Biochemist: Our target is an aminopeptidase N C-terminal domain-containing protein from Gammaproteobacteria, possibly just one domain of it. The site is mostly helical, with some loop residues, and the starting design is a 63-residue minibinder.

Target sequence: YSDEELAFLIQHETNGFNQWQATQTLLERILLEDNSADTYIQAIQSTLPELVGSDPLLASRLFDVPTEGYLGSRIDQNYAPADIHVKREALLNRLAQELGSFWKDT

Starting binder: MSKIEITIGRIKIDAMLIDLLEKRIIEILGSDPEEAKEAKRLAKKFKKNFNEDVEKLRKLLAQ

Computed backbone of the complex, before any changes:
């Protein structure tokens, strides 16, 4: 599936496991394959306002960013742990920046 | 946004997620043990993230 197809699943899929699995796939692409976070973040912005009221566990799963340890176990022995840390920190910073208006309103 | 403002934003996300999960755990305690287990797993993860983000903020404010 493309990033856009996965984002569509995040926004429209009613099966909680399928939605979580699409989220994890996008996150691994961002952190391990150097994909843009734009599609993932836009999907969260679209679905999160309604989801926090209707399914708070699933809303929380949108933010289940893999640990650096998990990501390190998914790659070759030659991958630098510092690159994983930098990418993960950049993603978390981006989420804080882009979701700031949501927190302000809730 | 400054590094301080971004770090505060991360703390707010962590805190909101912890609050959502703690309320959900209370609602389903005893009625859905697998969902409660998952909610507790996520809450523990976000509490760890919260503590790390608070420490990051303390270091930025000390500069």
């Amino acid at each position: 599936y493309s990033d856009e197809e996965l984002a569509f699943l995040i926004q429209h899929e009613t099966n909680g496991f399928n939605q979580w699995q699409a989220t994890q796939t996008l996150l691994e692409r961002i952190l391990l394959e150097d994909n843009s976070a734009d599609t993932y973040i836009q999907a969260i912005q679209s679905t999160l306002p309604e989801l926090v009221g209707s399914d708070p566990l699933l809303a929380s799963r949108l933010f289940d960013v893999p640990t650096e340890g998990y990501l390190g176990s998914r790659i070759d022995q030659n991958y630098a742990p510092a690159d994983i840390h930098v990418k993960r920190e950049a993603l978390l910073n981006r989420l804080a920046q882009e979701l700031g208006s949501f927190w302000k309103d809730t | 946004m400054s590094k301080i403002e971004i770090t505060i934003g991360r703390i707010k996300i962590d805190a909101m997620l912890i609050d959502l999960l703690e309320k959900r755990i209370i609602e389903i305690l005893g009625s859905d043990p697998e969902e409660a287990k998952e909610a507790k797993r996520l809450a523990k993860k976000f509490k760890k993230n919260f503590n790390e983000d608070v420490e990051k903020l303390r270091k930025l404010l000390a500069q």

How do the two meet?

Structural biologist: The binder's first helix runs from target Glu89 and Asn93, across a hydrophobic patch around Phe63 and Trp103, to Pro56. Its second helix faces target Leu57, Arg61 and Asp64. All structures and binding effects here are computed, and none has been tested experimentally.

Biochemist: What happens with Met16→Gly/Lys56→Arg in the binder?

Structural biologist: The modelled interaction gets stronger, and this candidate becomes the current lead, carrying both replacements forward. Met16, in the first helix, rests against target Phe102 and Trp103, whereas glycine only grazes Trp103 and Thr106. In the second helix, Arg56 keeps lysine's salt bridge to target Glu89. Binder Ile13 gains target Leu99 and Gly100, although Arg10 and Leu42 lose some packing. Removing methionine may let the helix settle closer, but neither replacement can be credited alone.

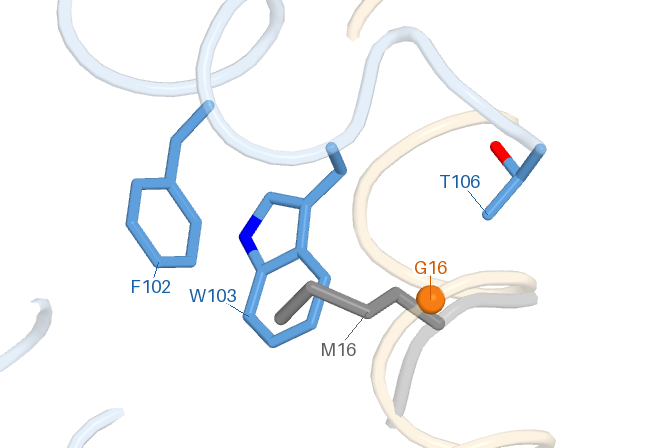
Met16→Gly beside target Phe102, Trp103 and Thr106, with the old side chain gray, the new one orange and target residues blue. The close-ups each come from a single predicted structure, whose polar contacts are dashed; the text goes by what most predictions agree on, which may be fewer bonds.

Biochemist: What about Arg10→Val/Leu20→Tyr, both in the first helix?

Structural biologist: That scores far below the current lead, and the binder cannot be placed reliably. In the lead, Arg10 forms a salt bridge with target Glu89, hydrogen-bonds to Asn93 and lies along Leu92 and Ala96. Binder Leu20 sits among target Val52, Pro56 and Trp103. Valine cannot supply those polar bonds, and tyrosine may crowd leucine's place, so either could contribute.

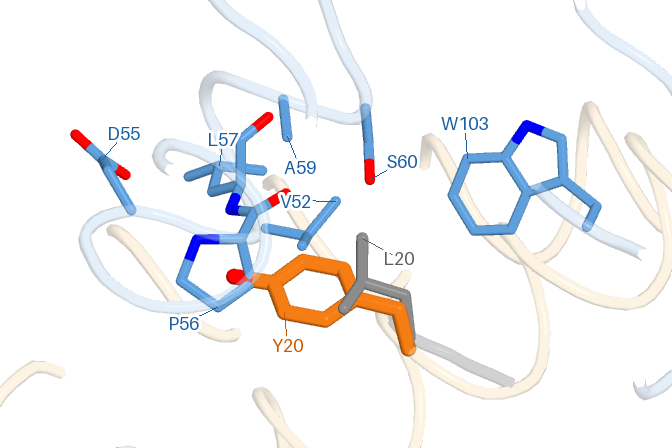
Leu20→Tyr, overlaid on the lead's pose near target Val52, Pro56 and Trp103.

Biochemist: How does Ile13→Phe/Ala15→Phe fare on that helix?

Structural biologist: The pair is expected to hurt. Ile13 fits against target Phe63, Leu95, Leu99, Gly100 and Trp103, and phenylalanine keeps these while adding Ala96. Position 15 has no lasting target contact either way. Binder Ile6 loses target Gln97, but Arg10 and Leu42 gain packing, so the contacts don't clearly explain the decline.

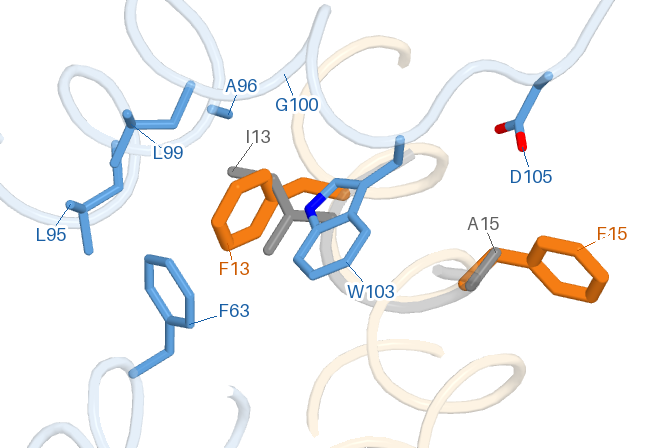
Ile13→Phe/Ala15→Phe, with target Phe63, Leu95, Leu99 and Trp103.

Biochemist: And Arg10→Asn/Leu17→Val?

Structural biologist: The modelled interaction gets much weaker. Asn10 loses the bonds to target Glu89 and Asn93 and only brushes Leu92 and Ala96. Leu17, also in the first helix, contacts target Ser60, Phe63 and Trp103, and the shorter valine gives up Phe63. The salt bridge from binder Arg41 to target Asp64 disappears too. Both new side chains probably lack the necessary reach.

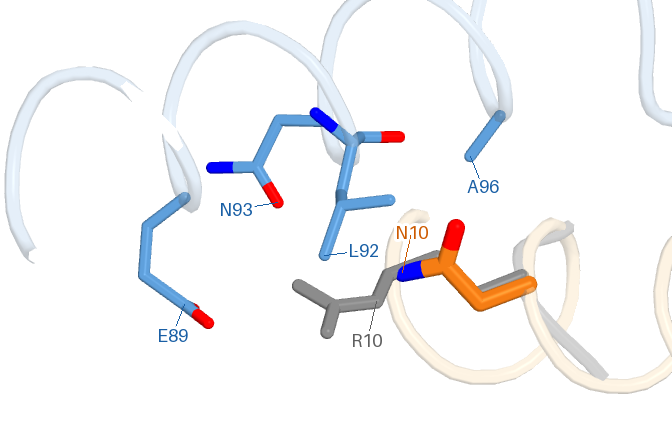
Arg10→Asn near target Glu89, Leu92, Asn93 and Ala96.

Biochemist: What does Gly9→Tyr do?

Structural biologist: It is predicted to be deleterious. Gly9, in the first helix, scarcely meets target Ala96 and Gly100. Tyrosine lies against both, but binder Ile13 loses target Leu95 and Leu99. The ring may act as a wedge, making its own contacts while lifting a neighbor out of the hydrophobic patch.

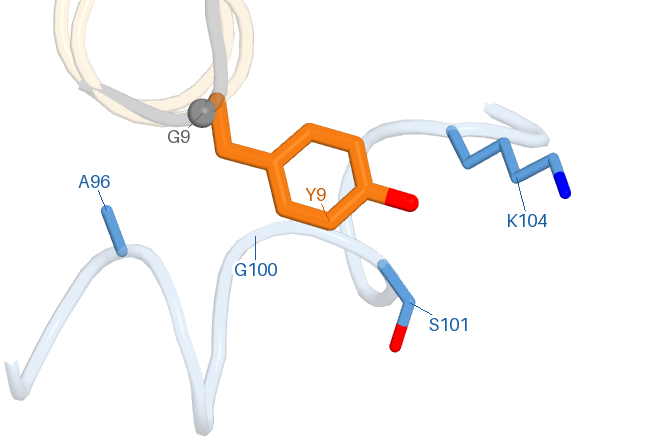
Gly9→Tyr beside target Ala96, Gly100, Ser101 and Lys104.

Biochemist: What about reversing a charge with Arg10→Glu?

Structural biologist: This candidate scores far below the current lead. Glutamate retains only target Ala96, losing the Glu89 salt bridge, the Asn93 hydrogen bond and the Leu92 contact. Binder Ile6 also loses target Gln97. As a lone replacement, it shows that position 10 matters in the predictions, probably because a long, positive side chain complements Glu89 while a negative one repels it.

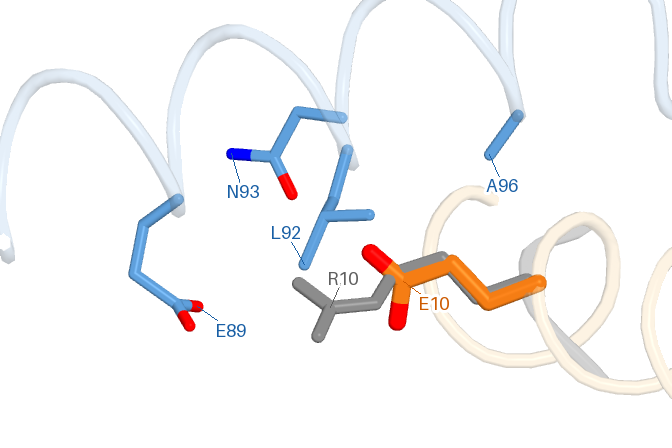
Arg10→Glu with target Glu89, Leu92, Asn93 and Ala96.

Biochemist: How does Leu17→Asp/Arg24→Phe compare?

Structural biologist: It is expected to hurt badly, and no dependable binding arrangement emerges. In the lead, Leu17 meets target Ser60, Phe63 and Trp103, while Arg24, farther along the first helix, leans on target Pro56. Burying aspartate's charge beside aromatic rings is plausibly costly, though the phenylalanine may share the blame.

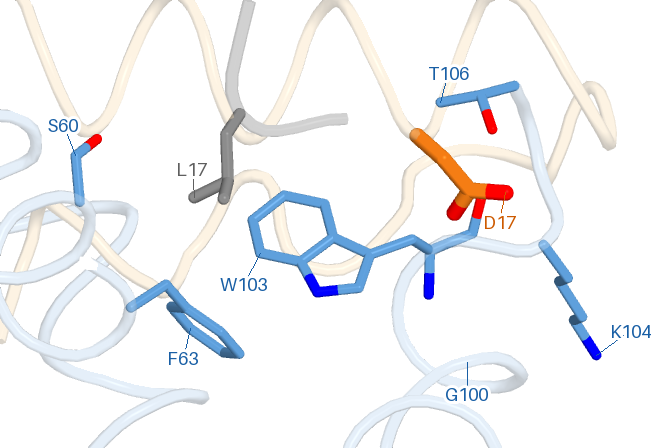
Leu17→Asp, superimposed on the lead's pose near target Ser60, Phe63 and Trp103.

Biochemist: And Ile13→Val/Phe46→Leu?

Structural biologist: Together they are predicted to be strongly deleterious. Val13 keeps target Phe63 and Trp103 but no longer reaches Leu95, Leu99 or Gly100. From the second helix, Phe46 meets target Phe63, whereas leucine finds no stable partner. Binder Arg41 and Leu42 also lose target Asp64. Both replacements remain hydrophobic, which suggests that size and shape matter around this patch too.

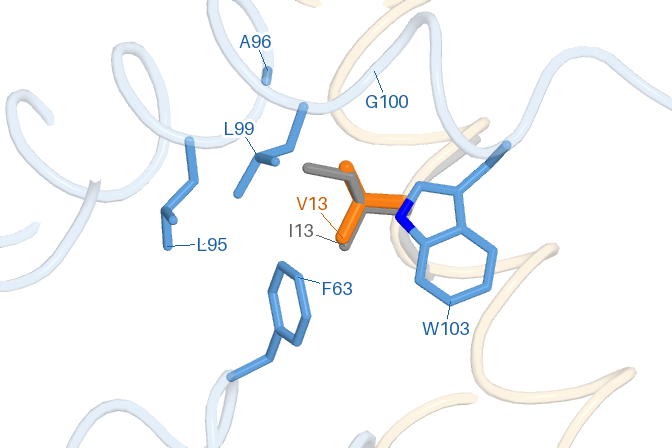
Ile13→Val among target Phe63, Leu95, Leu99 and Trp103.

Biochemist: Does Ile6→Leu change anything?

Structural biologist: It is predicted to be neutral, so the current lead stays. Either side chain, near the beginning of the first helix, rests against target Asn93 and Gln97. The two are the same size, and this spot apparently tolerates different branching.

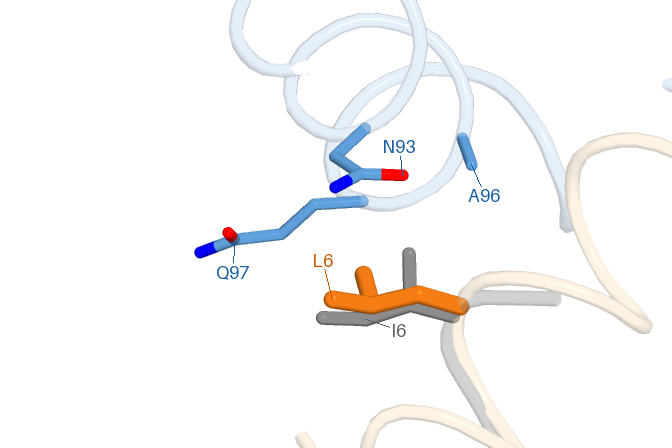
Ile6→Leu beside target Asn93, Ala96 and Gln97.

Biochemist: What comes of Lys12→Pro?

Structural biologist: A much weaker modelled interaction. Lys12 only skims target Gly100, Trp103 and Lys104. Proline makes contact with Lys104, but binder Ile6 loses target Gln97 and binder Ile13 loses target Leu99. Proline lacks the backbone hydrogen needed for helical hydrogen bonding, so it may distort the first helix.

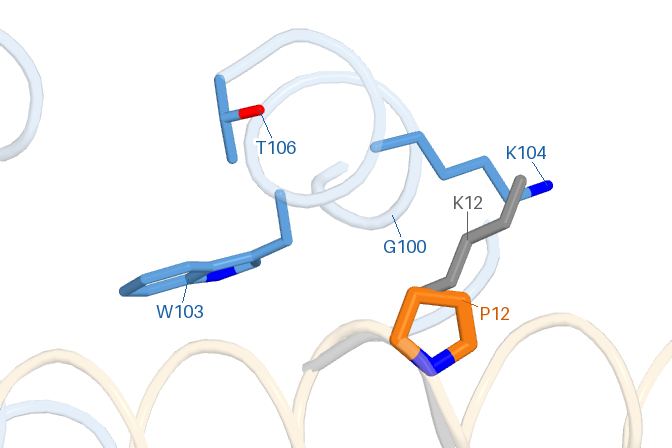
Lys12→Pro near target Gly100, Trp103 and Lys104.

Biochemist: How about Arg10→Glu/Leu42→Glu?

Structural biologist: That scores far below the current lead. Glu10 again forfeits the bonds to target Glu89 and Asn93. Leu42, in the second helix, lies against target Asp64; glutamate instead contacts Leu57 and puts its negative charge near Asp64, which loses its salt bridge with binder Arg41. Repulsion is possible, but Arg10→Glu alone already causes a large predicted loss, so the cost of Glu42 is unclear.

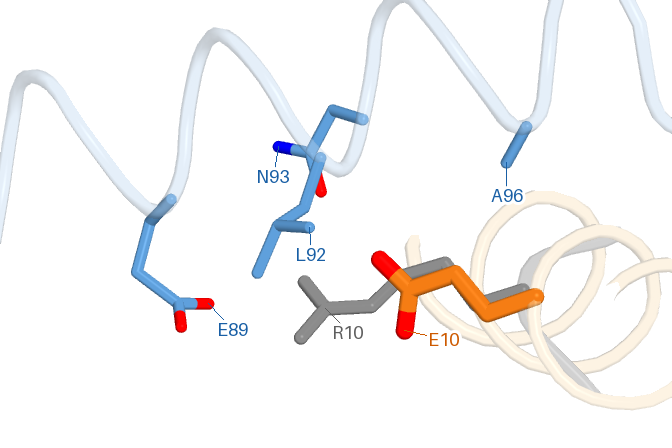
Arg10→Glu beside target Glu89, Leu92, Asn93 and Ala96.

Biochemist: What is the prediction for Leu17→Lys/Glu38→Ala?

Structural biologist: The pair is expected to hurt greatly, leaving the binder's position uncertain. Lysine brings a charge to where Leu17 meets target Phe63 and Trp103. In the lead's second helix, Glu38 contacts target Leu57 and forms a salt bridge with Arg61, which alanine cannot make. Losing either the hydrophobic fit or the charge pairing could account for the result.

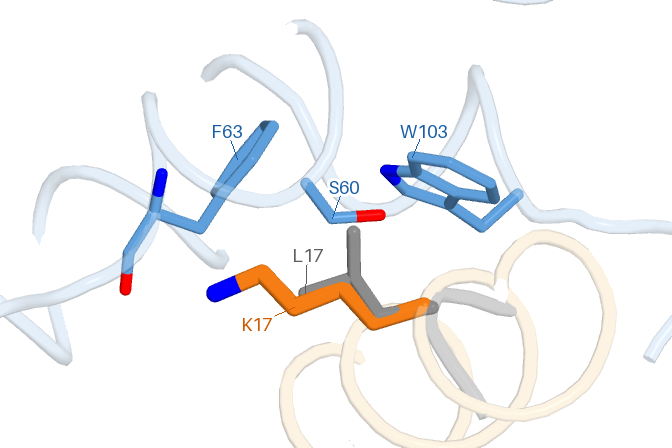
Leu17→Lys, placed on the lead's pose beside target Ser60, Phe63 and Trp103.

Biochemist: And Ile13→Trp/Glu38→Trp?

Structural biologist: The modelled interaction becomes far weaker. Trp13 keeps isoleucine's partners and adds target Ala96. Trp38 lies against target Trp20 and Arg61, and binder Glu35 takes over the salt bridge to Arg61. Meanwhile, binder Leu20 loses target Val52, and binder Arg41 loses target Asp64. The bulky rings may shift the whole fit, though their effects cannot be separated.

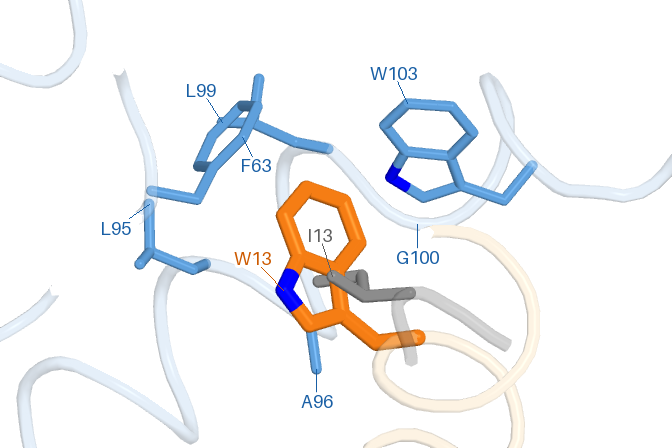
Ile13→Trp among target Phe63, Leu95, Ala96 and Trp103.

Biochemist: Where does Arg10→Lys/Ile13→Ser land?

Structural biologist: It scores far below the current lead, with no trustworthy model of the complex. Lysine preserves the charge but may not reproduce arginine's simultaneous bonds to target Glu89 and Asn93. Serine is small and polar, probably a poor substitute for isoleucine against target Phe63, Leu95 and Leu99.

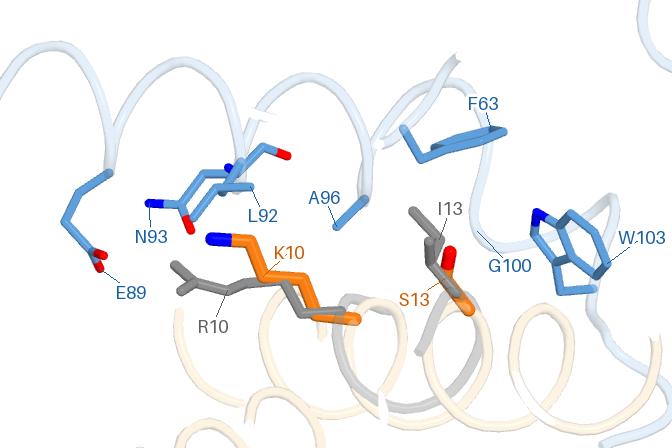
Arg10→Lys/Ile13→Ser, overlaid on the lead's pose with target Phe63, Glu89, Asn93 and Trp103.

Biochemist: What does Lys12→Trp do?

Structural biologist: It is predicted to be beneficial, and joins Gly16 and Arg56 in the current lead. Where lysine only skims target Gly100, Trp103 and Lys104, tryptophan settles against them, with no contacts lost elsewhere. Its broad ring probably covers the surface left open by target Gly100, and removing a positive charge near Lys104 may help too.

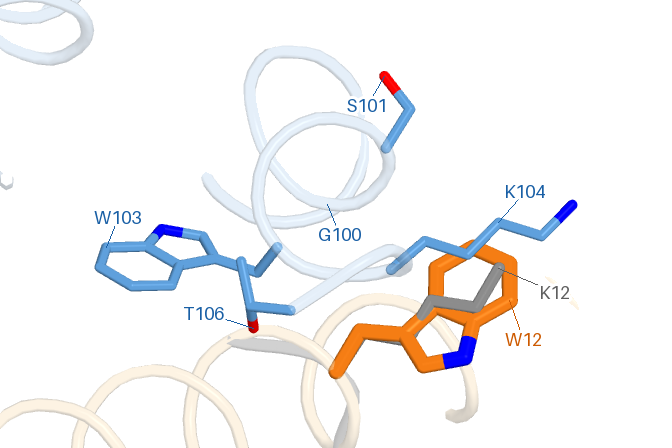
Lys12→Trp beside target Gly100, Trp103 and Lys104.

Biochemist: From that lead, what about Ile13→Gly/Ala39→Tyr?

Structural biologist: The modelled interaction gets weaker. Glycine gives up isoleucine's hydrophobic contacts, keeping just a glancing approach to target Trp103. In the second helix, Tyr39 rests on target Leu57, which alanine hardly reaches, but binder Leu21 and Glu35 lose that same residue. Tyrosine may merely displace existing contacts while glycine leaves a gap.

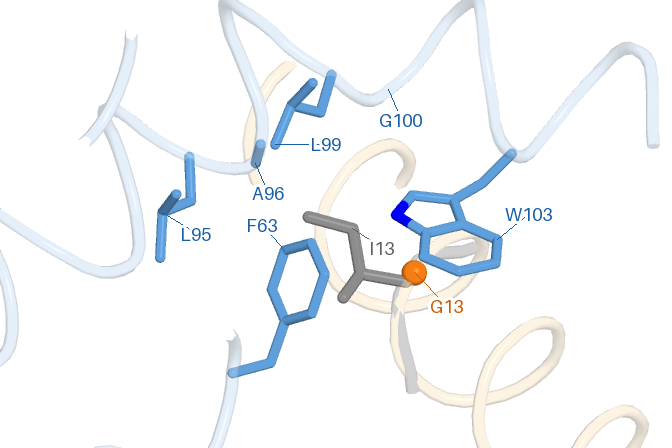
Ile13→Gly with target Phe63, Leu95, Leu99 and Trp103.

Biochemist: How does Leu61→Glu fare?

Structural biologist: It scores about level with the current lead and is not kept. Binder position 61 lies near the end of the second helix, where neither side chain engages the target consistently. That probably explains why a new charge is tolerated.

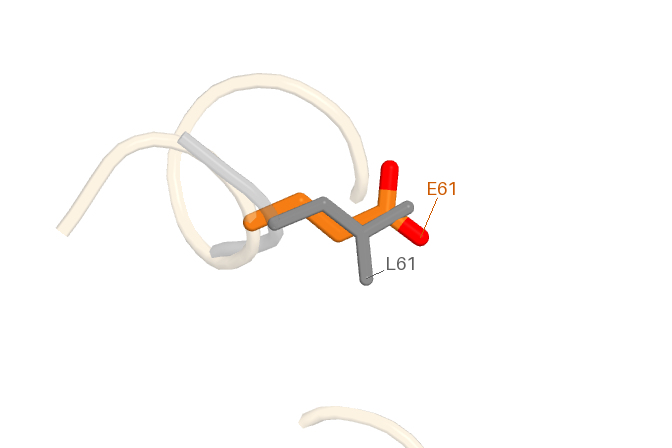
Leu61→Glu, with no target residue close enough to be drawn.

Biochemist: And Leu42→Asp?

Structural biologist: This is predicted to be neutral, so the lead retains leucine. Aspartate trades the contact with target Asp64 for a salt bridge to Arg61. Binder Glu38 loses its packing against target Leu57 and Arg61, while binder Arg24 gains target Leu57 and binder Phe46 gains target Ser60. The gains and losses may roughly cancel.

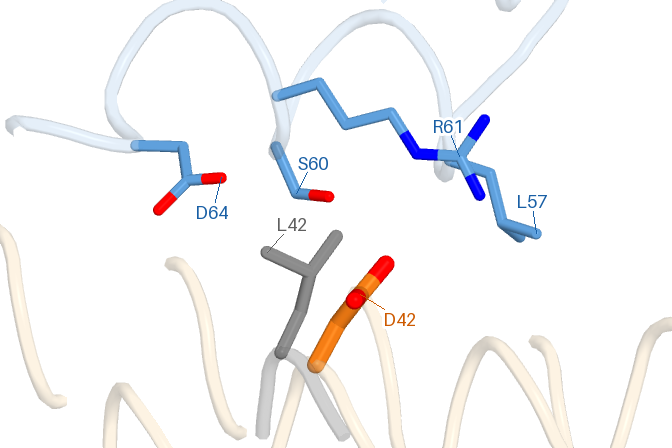
Leu42→Asp near target Leu57, Ser60, Arg61 and Asp64.

Biochemist: Which candidate is best overall?

Structural biologist: The one carrying Lys12→Trp/Met16→Gly/Lys56→Arg. It scores far above the starting design, and its interface is predicted with confidence.

Final binder: MSKIEITIGRIWIDAGLIDLLEKRIIEILGSDPEEAKEAKRLAKKFKKNFNEDVERLRKLLAQ

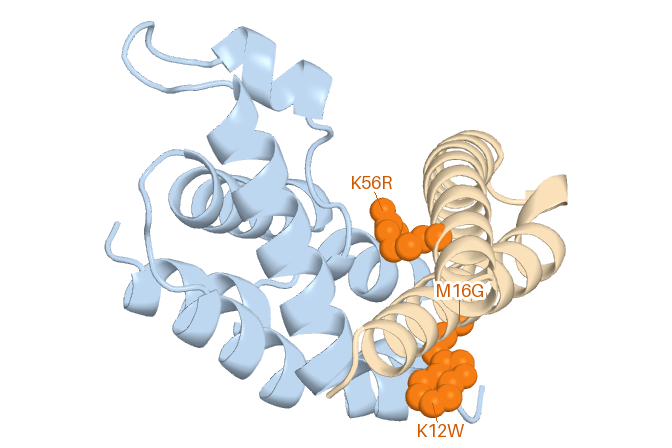
The whole final complex, with the target pale blue, the binder pale orange and Lys12→Trp/Met16→Gly/Lys56→Arg as orange spheres.

Biochemist: So what does this target want from a binder?

Structural biologist: The predictions favor a first helix with Arg10 reaching target Glu89 and Asn93, and Trp12 covering target Gly100, Trp103 and Lys104. Single replacements support both choices. They also favor medium-sized hydrophobic side chains, Ile13, Leu17 and Leu20, along the surface from target Leu95 past Phe63 and Trp103 to Val52, although that evidence comes from paired replacements. Likewise, Gly16 and Arg56 are expected to help as a pair.

On the second helix, the favored design sets Phe46 against target Phe63 and matches charges: binder Glu38 with target Arg61, Lys45 with Asp64, and Arg56 with Glu89. Leucine at binder position 6, aspartate at 42 and glutamate at 61 appear tolerated.

The predictions argue against glutamate at binder position 10, tyrosine at 9 and proline at 12. With less certainty, they discourage charges at 17 and either shrinking or enlarging Ile13. They favor added bulk where it covers open target surface while leaving the existing contacts in place.